Tuning a nanobody against an Mth938-like protein

The target is an Mth938-like domain-containing protein from Marinicauda.

Target sequence: MARRERAPDAPLPIDAFGDGGFRIAGRRHEGSILLFAGEVHPWPRGDAAGPKDVAAADLSLFLDAADRPDVLVLGVGPAMRHPATELRKALREAGIGLEVADTPAACRLYNLIAGESRRVGAALMAV

Starting nanobody, numbered sequentially along the chain: DVQLQASGGGSVQAGGSLRLSCVASQNLPDDVIMGWYRQVPGSQRERVALIIGDSTMYAGSVEGRFTISRDNAKNSIYLQMNNLKPEDSAVYYCRADIRRDYWGQGTQVTVSS

In silico complex, binder last:
Amino acid sequence: MARRERAPDAPLPIDAFGDGGFRIAGRRHEGSILLFAGEVHPWPRGDAAGPKDVAAADLSLFLDAADRPDVLVLGVGPAMRHPATELRKALREAGIGLEVADTPAACRLYNLIAGESRRVGAALMAV
Amino acid sequence: DVQLQASGGGSVQAGGSLRLSCVASQNLPDDVIMGWYRQVPGSQRERVALIIGDSTMYAGSVEGRFTISRDNAKNSIYLQMNNLKPEDSAVYYCRADIRRDYWGQGTQVTVSS
Repeated sequence: MARRERAPDAPLPIDAFGDGGFRIAGRRHEGSILLFAGEVHPWPRGDAAGPKDVAAADLSLFLDAADRPDVLVLGVGPAMRHPATELRKALREAGIGLEVADTPAACRLYNLIAGESRRVGAALMAV
Repeated sequence: DVQLQASGGGSVQAGGSLRLSCVASQNLPDDVIMGWYRQVPGSQRERVALIIGDSTMYAGSVEGRFTISRDNAKNSIYLQMNNLKPEDSAVYYCRADIRRDYWGQGTQVTVSS
């Protein structure tokens, strides 16, 4: 039986970003966030850390999931900056494709991938 | 209204290379997502590669073999396809995401064993 309702773990669209936060599926979220499995999680370290300080522990929501995402989009703030090589290696070993972009681009990439019903997560530094 | 013109397809033996081109009818800002999708008859379109600004993304099946690039002076994106396999045979469509989706007409790629 087909259902018209969204699956509970379907990706949530990002409606807007800016002013230190995001609007996700109609709700405002302040600060940096993690998106996965239909949920929005606060990410306070994303507000304080630079991209090179993002560690695997910051991404435990994705790495420790029973059903890991195929792709993780990392939004690194207002301008493109690269995370540490060790983070890229950890995600690759876990089978998670890492896509890095400035936060505005990351939001657009995330929405495009999520709309195609791919298993996708996001870690987004607020701008 | 944006029009996209795809070209560069053709027939090649496995292990060969092709370069696809997609020309937009107008200049597109760097914050527009552009990319390539492919489709075999009877199947859903599959994302192959995306580009937005300096960021690129690839399907796992093509990573390391395909390279997407953008030339803003020519309003174009390209897909360099190396080490082609028969599984890469499809119609390749370019896409631009500007408030709504714009698609090229497609270009056939055929890879024989």

All structures and outcomes here are computed by a prediction model rather than measured, and real binding may differ.

Problem: The binder's I98, in CDR3, has no consistent contact with the target. What does I98D do?

Solution: Predicted affinity rises, and this becomes the running best. D98 makes no consistent contact either, so the interface does not explain the gain. Aspartate may suit this part of the loop better than a hydrophobic side chain.

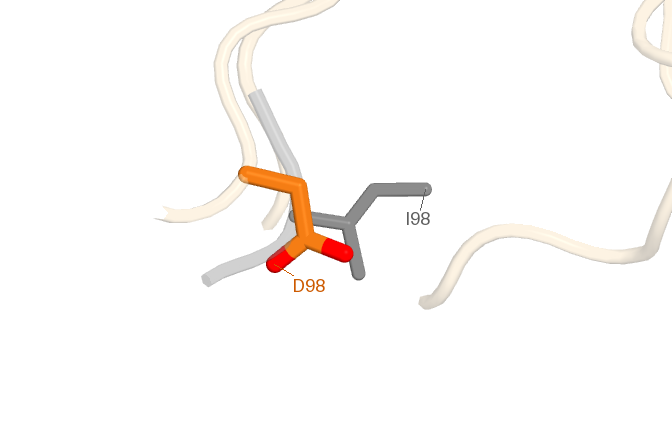
I98D, with the old side chain gray and the new one orange; target residues are blue in close-ups, but none is near enough to appear here. The close-ups each come from a single predicted structure, whose polar contacts are dashed; some don't hold up in repeat predictions, and the text doesn't count them.

Problem: In the binder's CDR2, L50 grazes target L109 and L112, while S55 rests against target A101. How does L50Y+S55T fare?

Solution: The pair is predicted to impair binding severely and is dropped. The binder can no longer be placed with confidence. A tyrosine ring may be too bulky beside the target's leucines, but the two substitutions cannot be judged separately.

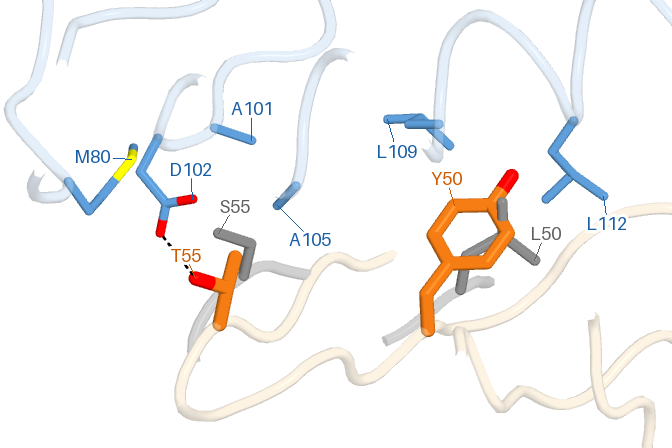
L50Y+S55T, with target residues including A101, A105, L109 and L112.

Problem: R100, in the binder's CDR3, has no regular partner on the target. Does R100G matter?

Solution: Predicted affinity is about the same, so R100 stays. Glycine finds no partner either, suggesting that this side chain contributes little to the interface.

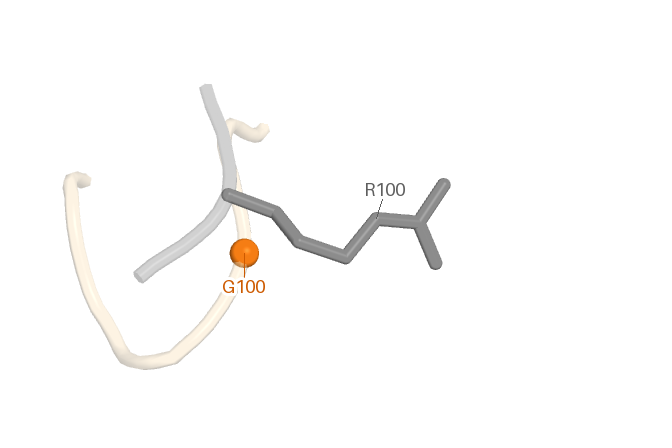
R100G, with no target residue close enough to draw.

Problem: Back in CDR2, the binder's S55 lies against A101 on a target strand. What comes of S55V?

Solution: It is expected to help, and V55 joins the running best. Valine touches the same alanine, but its hydrocarbon branches probably suit that methyl group better than serine's polar hydroxyl does.

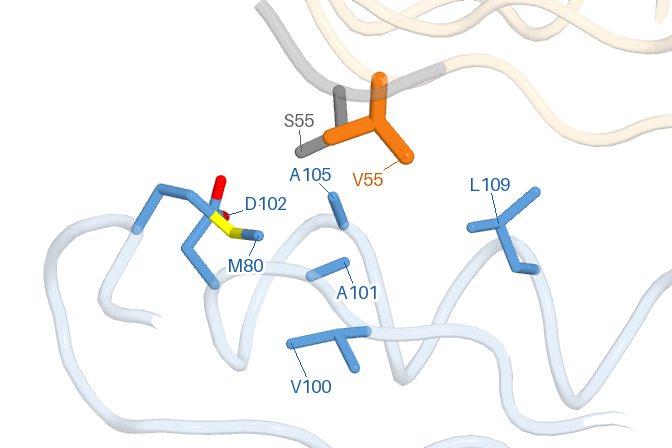
S55V, with target residues including V100, A101, D102 and A105.

Problem: The binder's R95, in CDR3, leans on target L112 and forms a salt bridge with target E116. What happens with R95K, which keeps the positive charge?

Solution: Predicted affinity falls, and the substitution is discarded. Lysine keeps the salt bridge but loses target L112. Elsewhere, binder L50 gains contact with that leucine, and binder R47 loses target I113. Charge alone seems insufficient to replace arginine here.

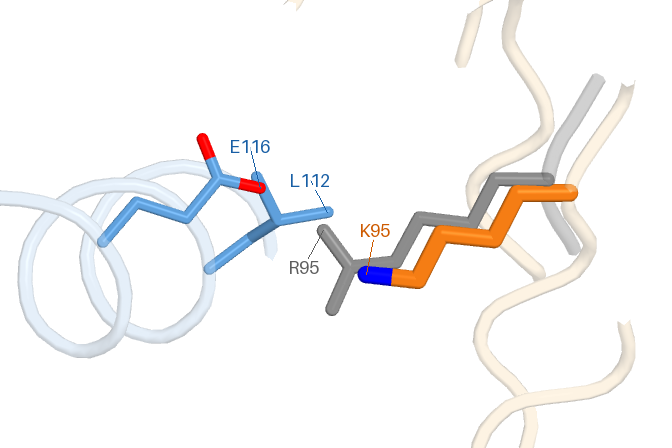
R95K beside target L112 and E116.

Problem: In the binder's CDR2, I52 sits against the target's helical residues A105, R108 and L109, and Y58 just brushes target E99. What is the effect of I52R+Y58R?

Solution: Predicted affinity falls sharply, leaving the running best unchanged. No reliable binding arrangement emerges. An arginine at 52 would bring positive charge to a hydrophobic patch beside the target's own R108, a plausible problem, though Y58R may also contribute.

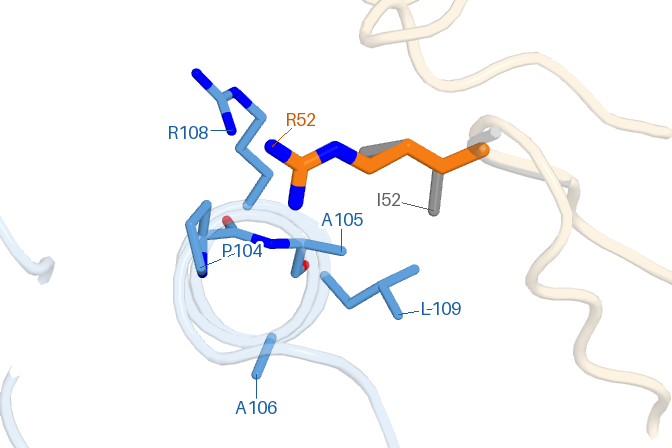
I52R laid onto the earlier design's pose, with target P104, A105, A106, R108 and L109.

Problem: D31, in the binder's CDR1, forms a salt bridge with target R108. What does lengthening the acid with D31E do?

Solution: Little change in binding is expected, and D31 is retained. E31 meets target R108 through a backbone hydrogen bond in place of the salt bridge, and the two interactions may be of similar value here.

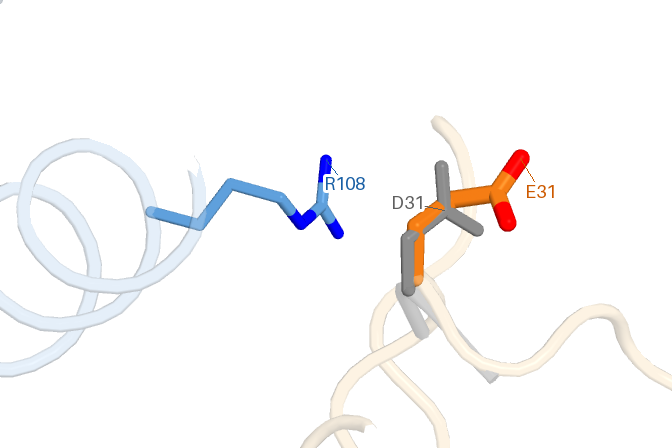
D31E beside target R108.

Problem: The binder's I33, in CDR1, touches target R108, L109 and L112, and its D97, in CDR3, also touches L112. How does I33V+D97Y turn out?

Solution: This step is predicted to improve binding, and both substitutions are carried forward. V33 contacts target R108 and L112, while Y97 covers target N111 and L112. Binder L50 now settles against both target leucines and binder D31 adds packing with target R108, although binder R47 loses target I113. An aromatic ring is probably a better neighbor for leucine than a carboxylate, but neither substitution can take the credit alone.

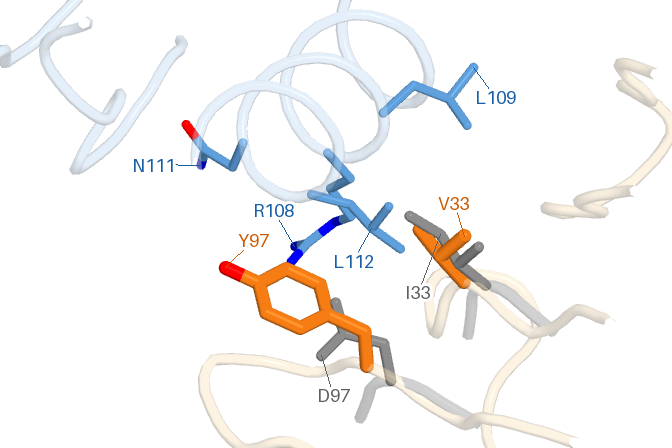
I33V+D97Y with target R108, N111, L109 and L112.

Problem: Binder R95 still touches target L112 and pairs with target E116. What follows from R95Y?

Solution: It is expected to hurt badly and is not kept. The model cannot settle on a convincing complex. Tyrosine removes the charge, but shape may matter more, since a broad, rigid ring might not fit where a flexible chain does.

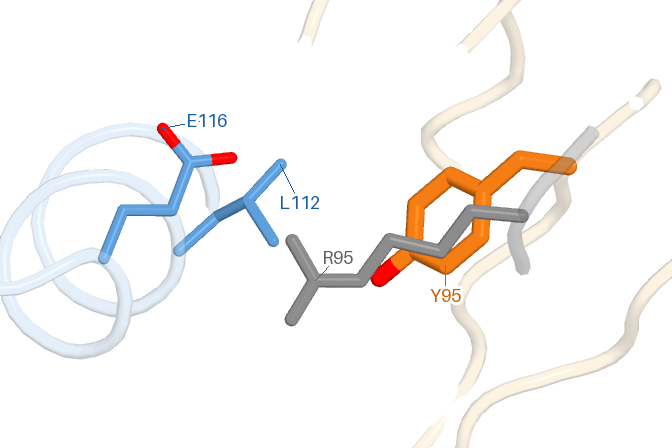
R95Y with target L112 and E116.

Problem: Binder V33 contacts target R108 and L112, and binder I52 contacts target A105, R108 and L109. Where does V33A+I52L lead?

Solution: Predicted affinity falls steeply, so the running best stands. The binder's placement becomes uncertain. Shrinking one hydrophobic side chain while reshaping another may spoil their joint fit on the helix, though this step does not separate their effects.

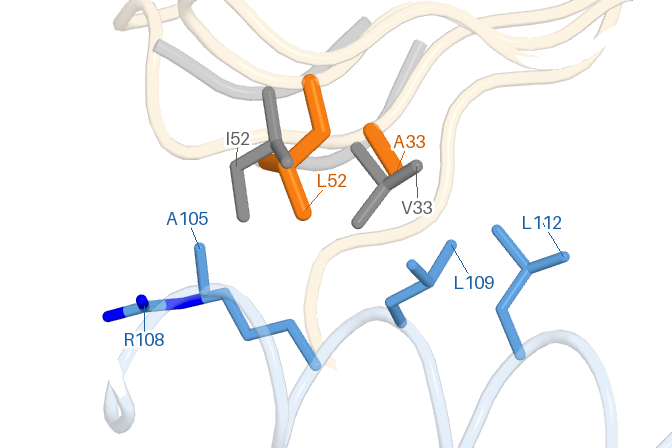
V33A+I52L with target A105, R108, L109 and L112.

Problem: The binder's D31 both packs against target R108 and pairs with its charge. What does the neutral D31Q do?

Solution: Predicted affinity holds roughly level, and D31 stays. Glutamine keeps the packing without the salt bridge, again suggesting that this charge pair is dispensable.

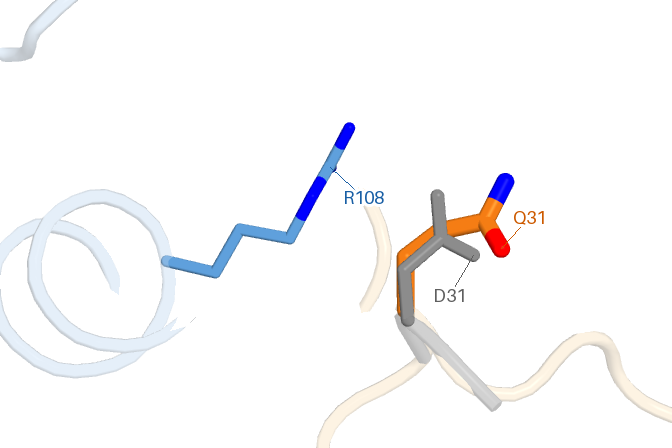
D31Q next to target R108.

Problem: Binder R95 offers a hydrocarbon stem to target L112 and a charged tip to target E116. What about R95L?

Solution: Predicted affinity rises, and L95 enters the running best. Leucine keeps the contact with target L112 and gives up the salt bridge, while binder R47 regains target I113. Together, the variants suggest that well-fitted hydrophobic packing counts for more than charge here: lysine has the charge but misses the leucine, and tyrosine is probably too bulky.

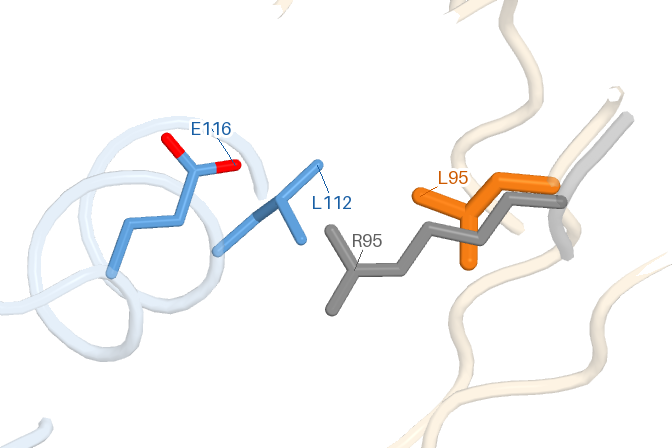
R95L near target L112 and E116.

Problem: In the current running best, binder V33 touches target R108, L109 and L112. How does V33P fare?

Solution: Proline is predicted to impair binding greatly and is set aside. It still reaches target R108 and L112, but both it and binder L50 lose target L109. Its ring restricts the backbone and removes an amide hydrogen, which may distort this part of CDR1.

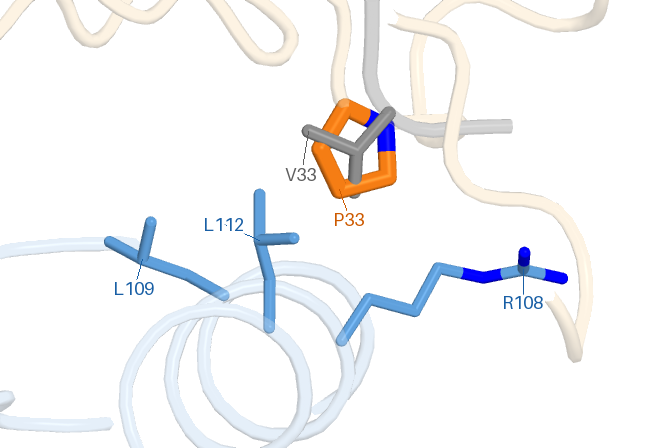
V33P with target R108, L109 and L112.

Problem: Binder D31 now holds target R108 through a salt bridge and a backbone hydrogen bond, while binder Y97 lies on target N111 and L112. What does D31E+Y97W bring?

Solution: A large fall in predicted affinity rules the pair out. E31 merely packs against target R108, and W97 keeps tyrosine's partners. Binder M57 gains target L109, but binder V33, L50 and L95 lose target R108, L109 and L112, respectively. Because D31E alone is neutral in an earlier design, suspicion falls on the larger ring.

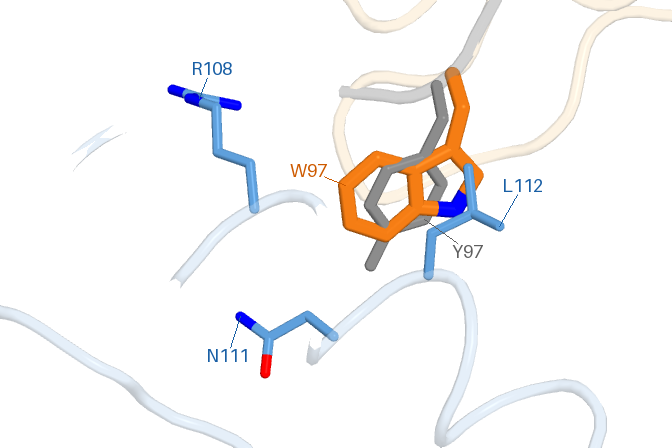
Y97W from this pair, with target R108, N111 and L112.

Problem: Starting again with binder D31 on target R108 and binder Y97 on target N111 and L112, what is the result of D31Y+Y97F?

Solution: The combination is expected to hurt, and neither substitution is adopted. The binder shifts on the target, with Y31 resting against target R108 without the polar bonds. F97 adds target R6 to tyrosine's contacts, binder W103 reaches target R3, and binder L50 loses target L109. The new contacts may reflect a poorer seat on the helix, which either substitution could cause.

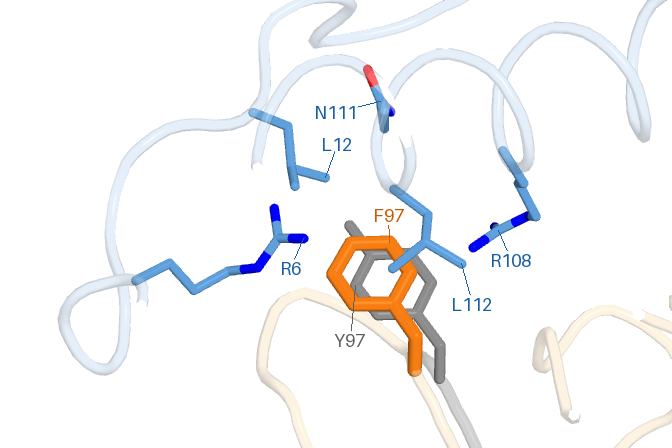
Y97F with target R6, L12, R108, N111 and L112.

Problem: Binder I52 nestles against target A105, R108 and L109. What does I52L do by itself?

Solution: Predicted affinity falls, so isoleucine remains. Leucine touches the same residues, and binder M57 even gains target L109, so the contacts do not explain the loss. Isoleucine branches closer to the backbone, a shape that may fit better here.

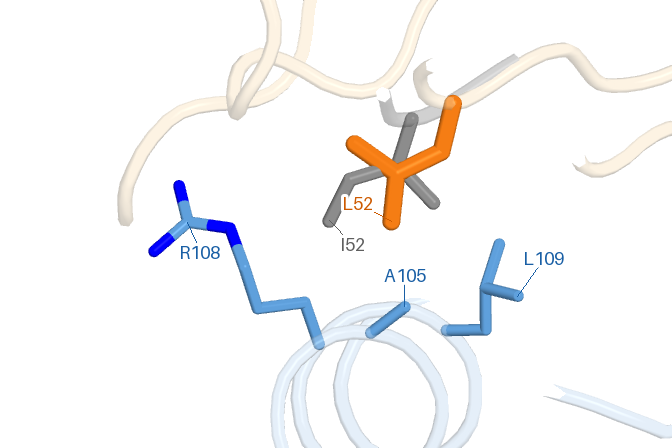
I52L with target A105, R108 and L109.

Problem: I52V shortens that same binder side chain facing target A105, R108 and L109, while keeping its branch point. How does it compare?

Solution: Predicted binding is essentially unchanged, and I52 is kept. V52 retains target A105 and L109 but loses R108, while binder V55 picks up target A105. Alongside the leucine result, this suggests that branching next to the backbone matters more than length.

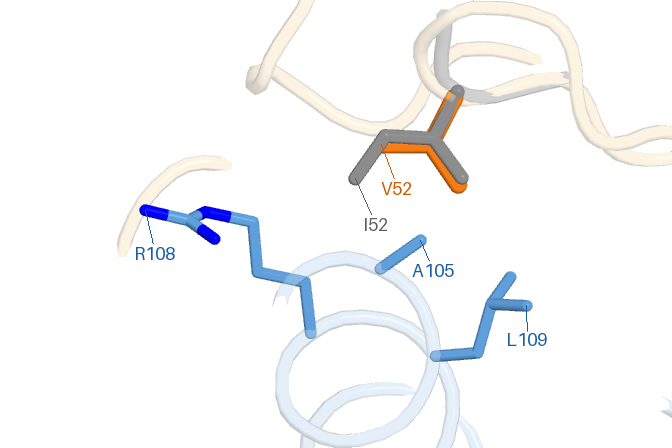
I52V with target A105, R108 and L109.

Problem: The binder's Y97 covers target N111 and L112. What happens with Y97W alone?

Solution: It is predicted to impair binding severely, and tyrosine stays. Tryptophan touches the same target residues, but binder L95 loses its contact with target L112. The larger ring may crowd its neighbor away, and it could account for the earlier D31E+Y97W result without any help from D31E.

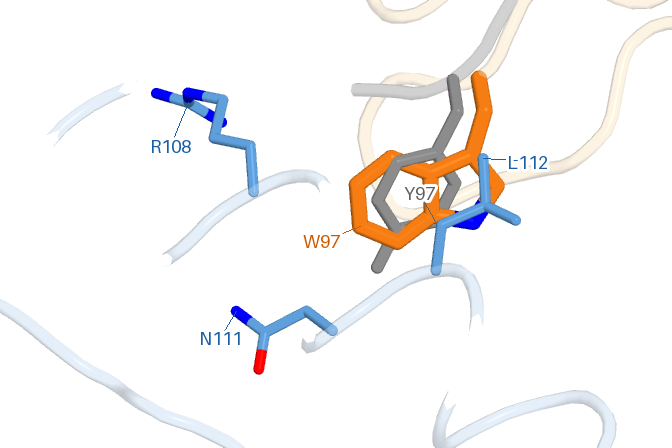
Y97W alone, with target R108, N111 and L112.

The best design overall carries I33V+S55V+R95L+D97Y+I98D. Its predicted binding is far better than that of the starting nanobody, and its interface is modelled with confidence.

Final sequence: DVQLQASGGGSVQAGGSLRLSCVASQNLPDDVVMGWYRQVPGSQRERVALIIGDVTMYAGSVEGRFTISRDNAKNSIYLQMNNLKPEDSAVYYCLAYDRRDYWGQGTQVTVSS

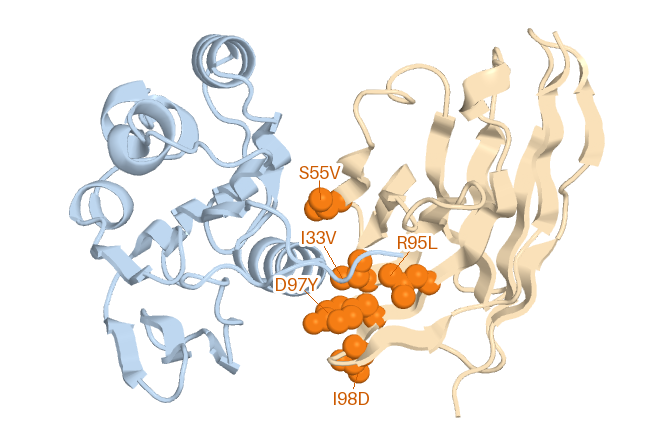
The whole final complex, with the target pale blue, the binder pale orange and the side chains that differ from the start as orange spheres.

The predictions favor a binder that covers the target's helical surface around A105, R108, L109 and L112 with closely fitted hydrophobic side chains. On the binder, that means valine at 33, leucine at 50 and 95, and isoleucine or valine at 52. Tyrosine at 97, introduced together with V33, extends the cover to target N111, while valine at 55 suits target A101. Binder M57, never varied, lies against target E99 and I113.

Polar contacts flank this patch. The binder's framework residues Y37 and R47, also never varied, give target E116 a hydrogen bond and a salt bridge. Binder D31 pairs with target R108, although glutamate and glutamine do about as well when tried alone. Aspartate is favored over isoleucine at binder position 98 without any lasting contact.

The predictions argue against lysine or tyrosine at binder position 95, tryptophan at 97, proline at 33 and leucine at 52. Tyrosine at 50, arginine at 52 and alanine at 33 are also suspect, though each appears only in a pair. On this target, a side chain that fits the helix and leaves its neighbors in place is expected to do more than one that adds bulk or merely preserves a charge.